Side-chain changes in a nanobody designed against a MazF-like toxin

The target was a PemK-like, MazF-like toxin of a type II toxin-antitoxin system from Lachnospiraceae.

Target sequence: MVSQGEIIKVEGIKNHLLVVSRDIINENEVCIVIPLSNNFSESVTHIKNSFSKDLLITEQLRYIDLNTRFYKKLGTLPLNEMQNIIDVIQGLFDIL

Starting nanobody, numbered sequentially along the chain: QVKLEESGGGLVQAGGSLRLSCAASGSVSSISSMGWFRQAPGKEREFVADINLKDGTKYYADSVKGRFTIYRDNYKNTVYLQMNSLKPEDTAVYYCNAEDEETGEWYWGQGTQVTVSS

All structures and binding outcomes were predicted from models of the complex, and none was measured.

The first step combined D50E, Y59L, E99I and E101M, and predicted affinity fell far below that of the starting design, which served as the reference. In the binder's CDR2, Asp50 had formed a salt bridge with target Lys72 while Tyr59 lay against target Phe51 and Leu74. In CDR3, Glu99 had paired with target Lys9, and Glu101 had grazed target Lys14. The variant could not be placed reliably, and no single change could be blamed.

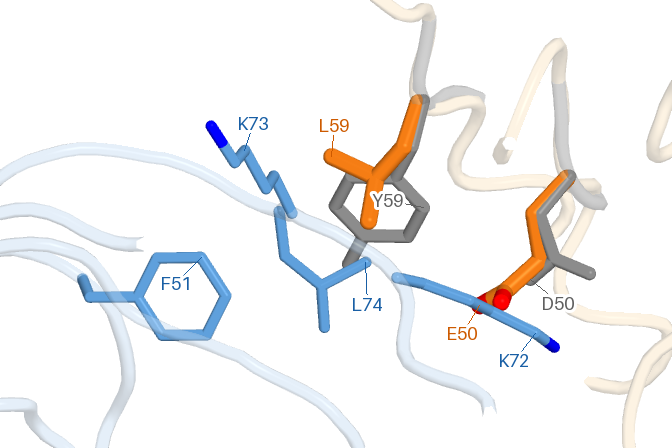
Y59L and D50E laid onto the earlier pose near target Phe51, Lys72 and Leu74, with old side chains in gray, new ones in orange and target residues in blue. Here and below, any dashes link polar atoms that lie close in one sampled model; the description keeps to bonds found in a majority of the models.

With K58T, predicted affinity was essentially unchanged, and the reference was retained. Neither lysine nor threonine at this CDR2 position made lasting contact with the target.

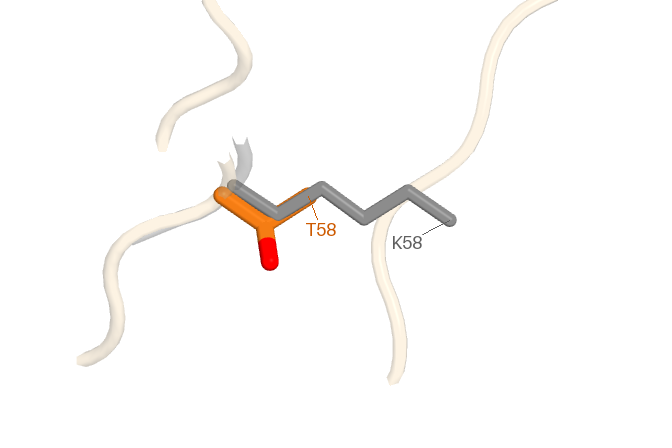
K58T, with no target residue near enough to be drawn.

Making D50W, E99I and G104H together gave a much lower predicted affinity. The binder lost the acids that had paired with target Lys72 and Lys9, and gained a ring in CDR3 where Gly104 had skimmed target Gly12 and Lys14. No dependable pose emerged, plausibly because hydrophobic side chains could not balance the lysines' charges.

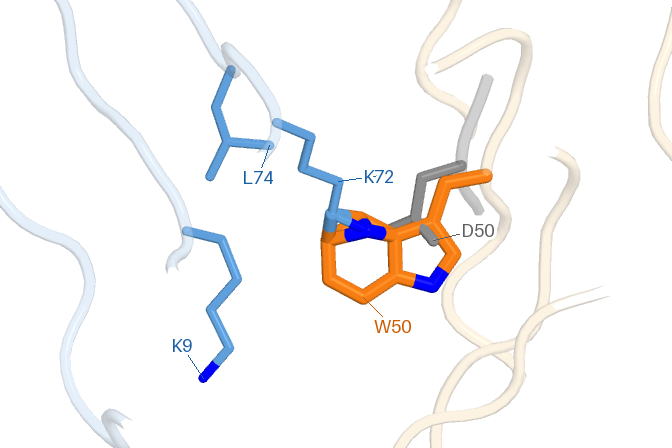
D50W with target Lys9, Lys72 and Leu74.

The CDR1 change S33W lowered predicted affinity. Ser33 had been hydrogen-bonded to target Lys72, which the tryptophan only brushed. A backbone hydrogen bond appeared between binder Gly104 and target Gly12, but a large ring seemed a poor substitute for a small polar group beside the lysine.

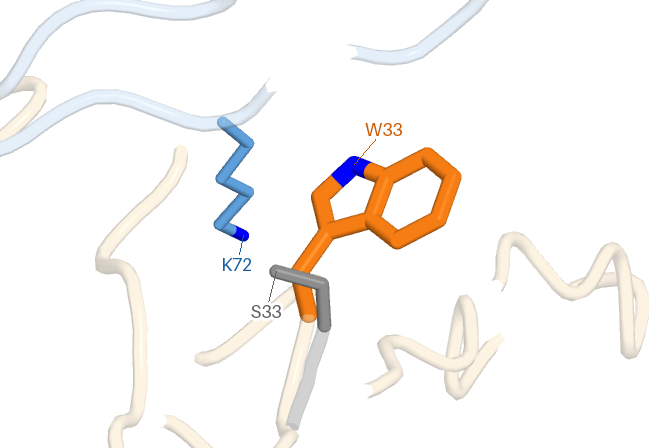
S33W with target Lys72.

After D50Y, N97H, G104Y and W106Q, predicted affinity was far lower. Binder Asn97 and Gly104 had touched the target only lightly, but Trp106 in CDR3 had covered target Lys9, Val10, Glu11, Phe70, Tyr71 and Lys72. Removing this broad aromatic surface along with the Asp50 salt bridge may explain why the model found no settled pose.

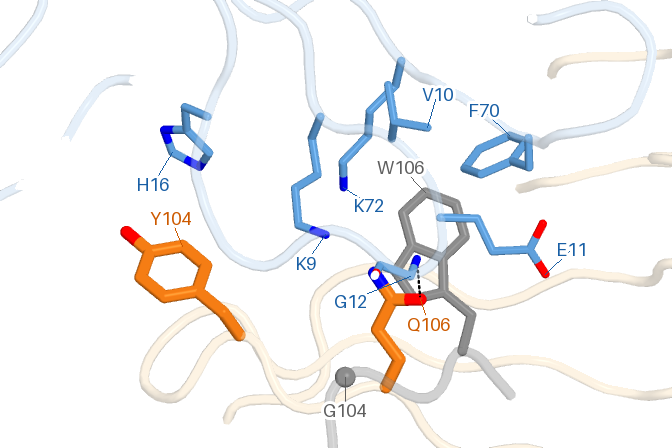
W106Q and G104Y with target Lys9, Val10, Glu11, Gly12, Phe70 and Lys72.

The next step, D50L, Y59D and G104H, also left predicted affinity much lower. Leu50 scarcely reached target Lys72, and Asp59 took over the salt bridge at the expense of the tyrosine's packing on target Phe51 and Leu74. His104 lay along target Gly12, Ile13 and Lys14, with a backbone hydrogen bond to Gly12. The binder shifted, losing the Ser33 hydrogen bond and the contacts of framework Phe37 with target Tyr71 and Lys72. Supplying the acid from another position was apparently not enough.

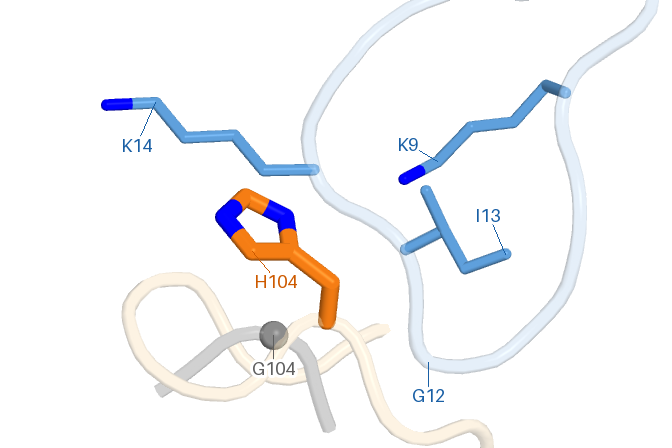
G104H with target Lys9, Gly12, Ile13 and Lys14.

D50Q alone reduced predicted affinity. Glutamine still lay against target Lys72, but offered a neutral hydrogen bond in place of the salt bridge. The binder gained the Gly104 backbone bond to target Gly12, while losing the Ser33 bond and the contact of Phe37 with target Tyr71. This isolated change suggested that aspartate's charge, its short reach or both mattered.

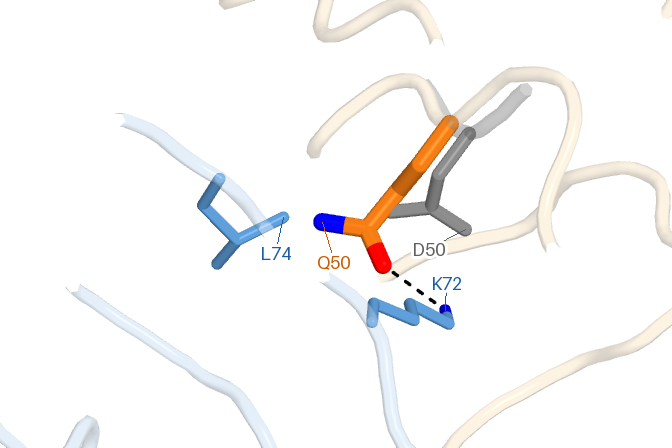
D50Q with target Lys72 and Leu74.

For S33Y, predicted affinity was lower. The tyrosine hydrogen-bonded to target His16 instead of Lys72. Binder Gly104 again bonded to target Gly12, while binder Glu102 lost its backbone hydrogen bond to target Lys14. As with tryptophan, the position appeared ill suited to a bulky ring.

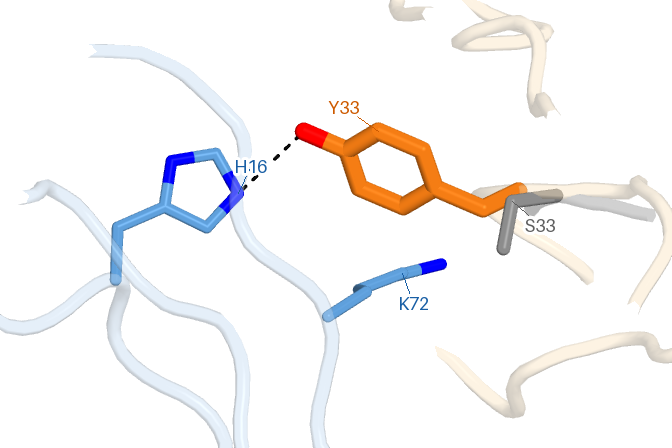
S33Y with target His16 and Lys72.

Three CDR3 changes, E99M, E101T and G104T, together lowered predicted affinity. Met99 preserved the packing on target Lys9 but could not form the salt bridge. Thr101 made no persistent contact, Thr104 rested on target Gly12 and Lys14, and the Glu102 backbone bond disappeared. Loss of negative charge near the lysines was a reasonable, though unisolated, explanation.

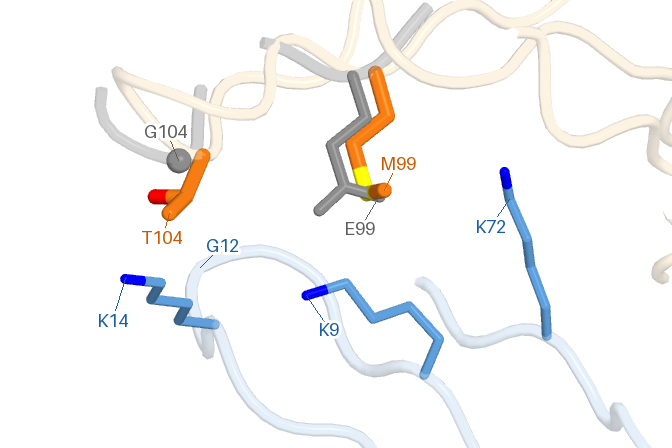
E99M and G104T with target Lys9, Gly12, Lys14 and Lys72.

G104D raised predicted affinity, and this variant became the reference. Where glycine had hardly touched the target, aspartate packed against target Lys14, although the Glu102 backbone bond was lost. Asp104 formed no salt bridge, so the benefit may have come from added contact and a general attraction to the nearby lysines.

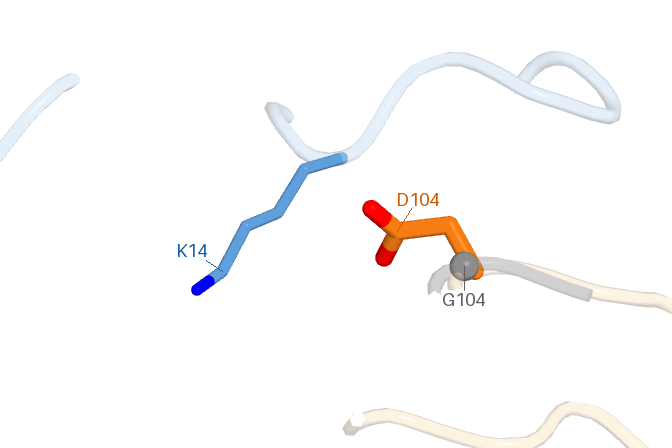
G104D with target Lys14.

On this background, W106F gave a lower predicted affinity. The smaller ring retained target Glu11, Phe70 and Lys72 but gave up Lys9, Val10 and Tyr71. Binder Asp104 gained a salt bridge with target Lys9, as well as packing and a backbone bond with Gly12. In this setting, those gains seemingly did not repay the lost aromatic coverage.

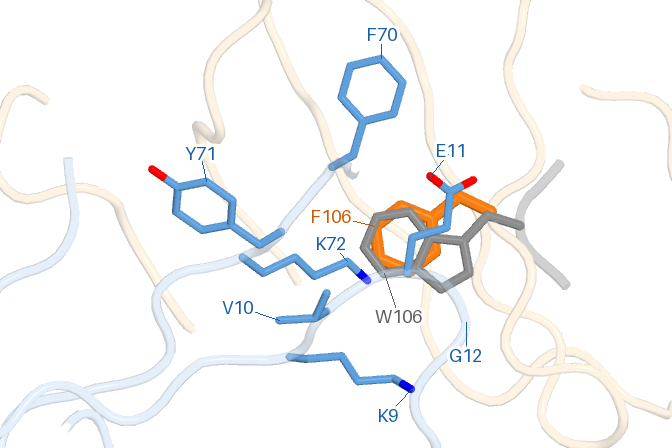
W106F with target Lys9, Val10, Glu11, Gly12, Phe70, Tyr71 and Lys72.

When D50Q, Y59V and N97H were combined, predicted affinity dropped sharply. In the reference, binder Asp50 and Asn97 both made polar contacts with target Lys72, and Tyr59 covered target Phe51 and Leu74. The variant's placement was uncertain. Since D50Q alone had cost less on the starting design, the other changes probably added to the loss.

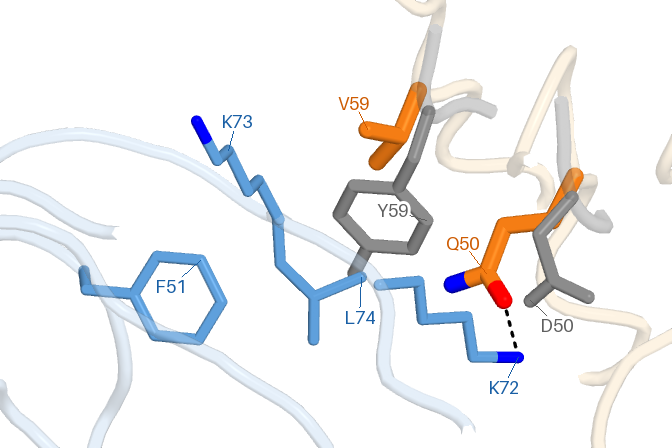
D50Q and Y59V with target Phe51, Lys72, Lys73 and Leu74.

The set S33R, D50W, D104H and W106Q produced a far lower predicted affinity. It replaced binder residues that had held target Lys72 and Lys14 and removed the broadly packed Trp106. No reliable complex was obtained. Losing acids while adding an arginine would be expected to disfavor this lysine-rich surface.

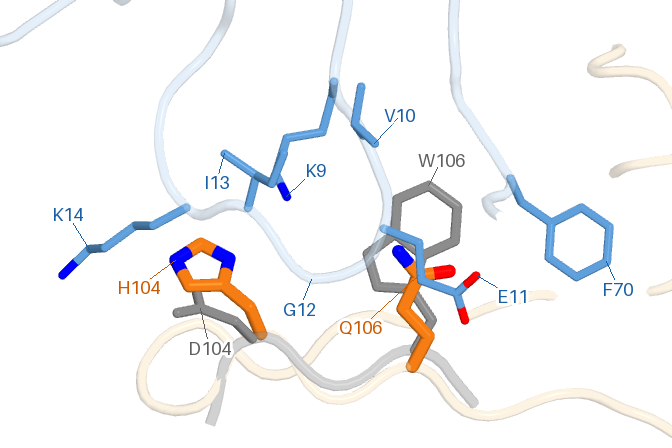
W106Q and D104H laid onto the earlier pose near target Lys9, Glu11, Gly12, Lys14 and Phe70.

With S33D, D50E, Y59E and D104G, predicted affinity was again much lower. The changes clustered acids around target Lys72, but removed the tyrosine from target Phe51 and Leu74 and undid the aspartate's contact with target Lys14. The pose was unresolved, suggesting that negative charge could not stand in for a good fit.

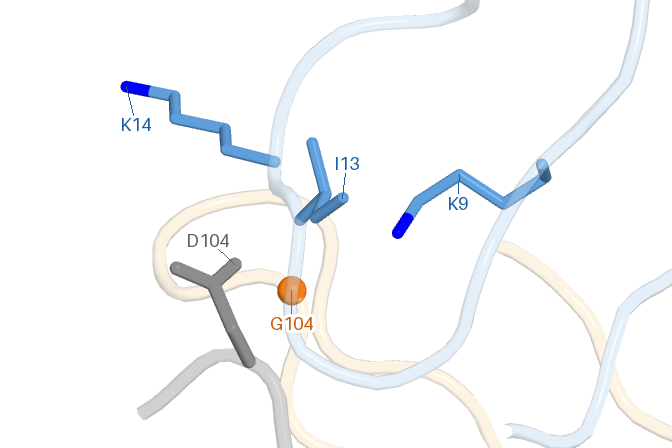
D104G with target Lys9, Ile13 and Lys14.

S33Y, D50Y, Y59N and W106R likewise brought a steep fall in predicted affinity. The binder's small polar partners for target Lys72 became rings, while its aromatic contacts with target Phe51 and Phe70 gave way to polar or charged groups. This reversal of the original chemistry may explain the absence of a credible pose.

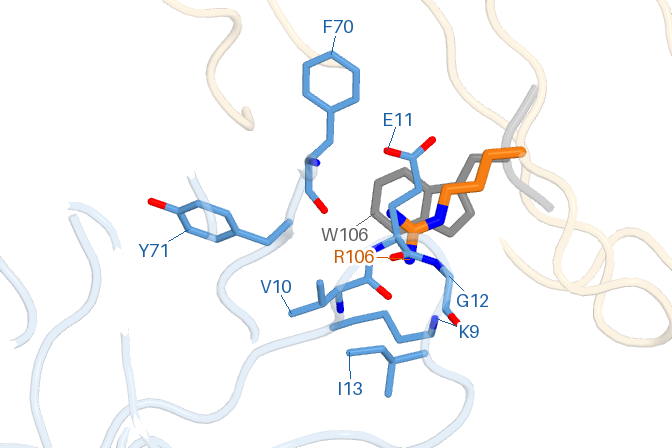
W106R laid onto the earlier pose near target Lys9, Val10, Glu11, Phe70 and Tyr71.

The combination of S30I, D104S and W106F gave a higher predicted affinity, and all three were carried forward. Ser104 traded the packing on target Lys14 for a hydrogen bond to target Lys9, together with packing and a backbone bond at Gly12. Phe106 made the same reduced set of contacts as before. Framework Phe47 gained contact with target Lys73, while Asn97 lost its bond to Lys72. Position 30 in CDR1 stayed clear of the target with either residue. Because W106F alone had been unfavorable, its effect appeared to depend on its companions. Serine may have suited the space beside the smaller ring, but a contribution from Ile30 could not be excluded.

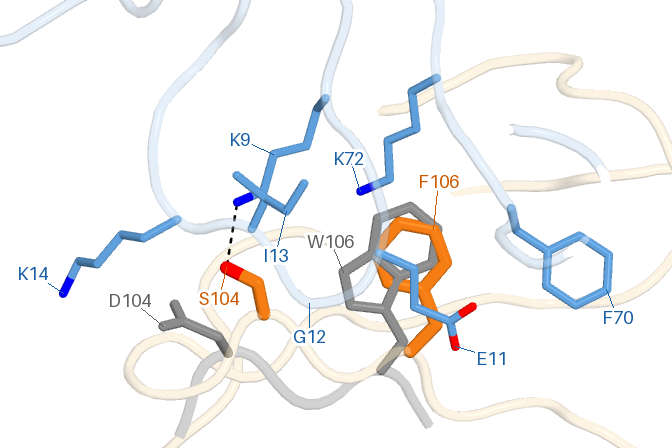
W106F and D104S with target Lys9, Glu11, Gly12, Lys14, Phe70 and Lys72.

Against this new reference, Y59F, S104K and F106L made predicted affinity much lower. Binder position 59 lost only a hydroxyl, but Lys104 put a positive charge where serine had bonded to target Lys9, and Leu106 removed the ring beside target Phe70. Repulsion and poorer packing were plausible causes, although no trustworthy pose was available to confirm them.

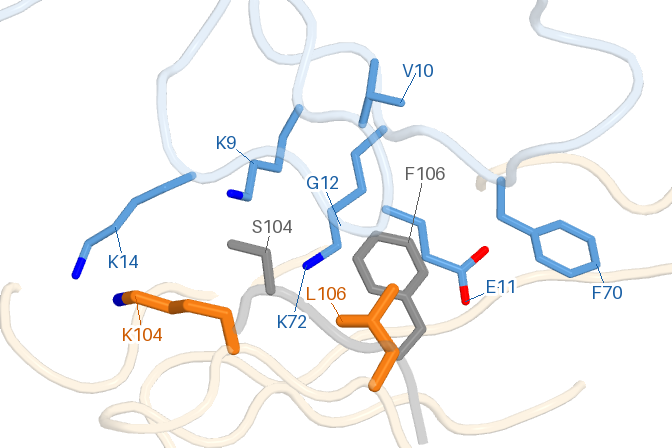
F106L and S104K laid onto the earlier pose near target Lys9, Glu11, Gly12, Lys14, Phe70 and Lys72.

With S33T, K58T, D100H and E101K, predicted affinity was higher, and the variant became the reference. Thr33 only grazed target Lys72, so the serine's hydrogen bond was dispensable here. Binder positions 58 and 100 remained without stable contacts, and Lys101 touched target Lys14 as lightly as glutamate had. Elsewhere, binder Glu102 gained a salt bridge with Lys14, Asp50 kept its bridge to Lys72 but lost its packing, and framework Glu44 approached the like-charged target Glu29. The new bridge may have contributed, but the direct contacts of the changed residues did not explain the gain.

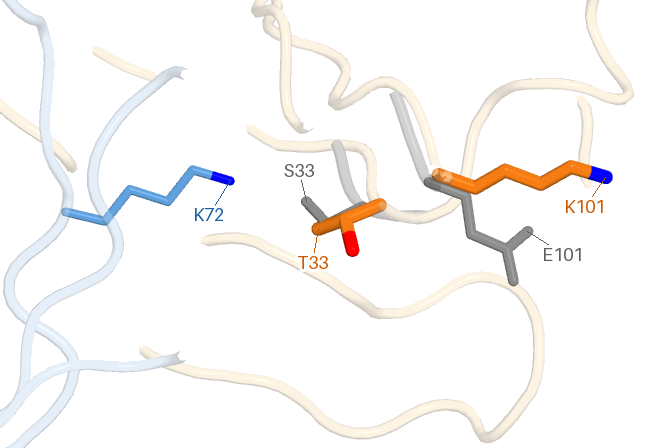
S33T and E101K with target Lys72.

A step combining D50E, K101Y, E102L and F106M resulted in far lower predicted affinity. It lengthened the binder's acid at target Lys72, removed the acid paired with target Lys14 and replaced the ring on target Phe70 with a flexible chain. The model gave no convincing placement, leaving the individual effects unknown.

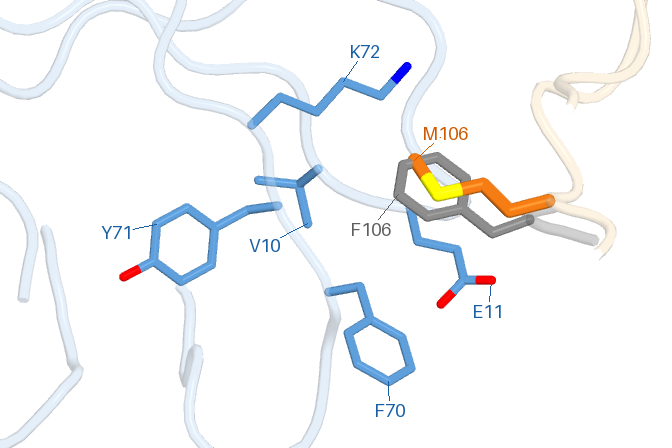
F106M with target Val10, Glu11, Phe70, Tyr71 and Lys72.

The best design overall therefore carried S30I, S33T, K58T, D100H, E101K, G104S and W106F. Its interface was modelled with confidence, and its predicted affinity was much higher than that of the starting nanobody.

Final sequence: QVKLEESGGGLVQAGGSLRLSCAASGSVSIISTMGWFRQAPGKEREFVADINLKDGTTYYADSVKGRFTIYRDNYKNTVYLQMNSLKPEDTAVYYCNAEHKETSEFYWGQGTQVTVSS

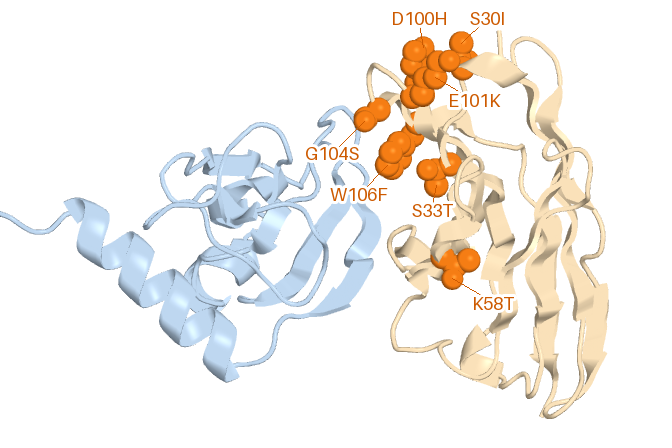
The final complex, with the target in pale blue, the binder in pale orange and side chains that differ from the start as orange spheres.

Taken together, the predictions favored a binder that met the target's lysines with well-placed acids and its hydrophobic patches with aromatic rings. In the final model, binder Asp50 and Glu99 formed salt bridges with target Lys72, Glu99 also packed on Lys9, and Glu102 paired with Lys14. Binder Tyr59 covered target Phe51 and Leu74, while Phe106 lay on Glu11, Phe70 and Lys72. The unchanged framework residues Phe37, Arg45, Phe47 and Trp108 packed along the target from Phe70 to Leu74. Position 104 did best with a small polar side chain, either aspartate alongside Trp106 or serine alongside Phe106 and Ile30.

The predictions disfavored bulky rings at binder position 33 and every tested replacement of Asp50. Variants lacking Tyr59, Glu99 or an aromatic residue at 106 also fared poorly, though always with other changes present. Extra contacts were no guarantee of improvement, since the backbone bond to target Gly12 appeared in designs of both higher and lower predicted affinity.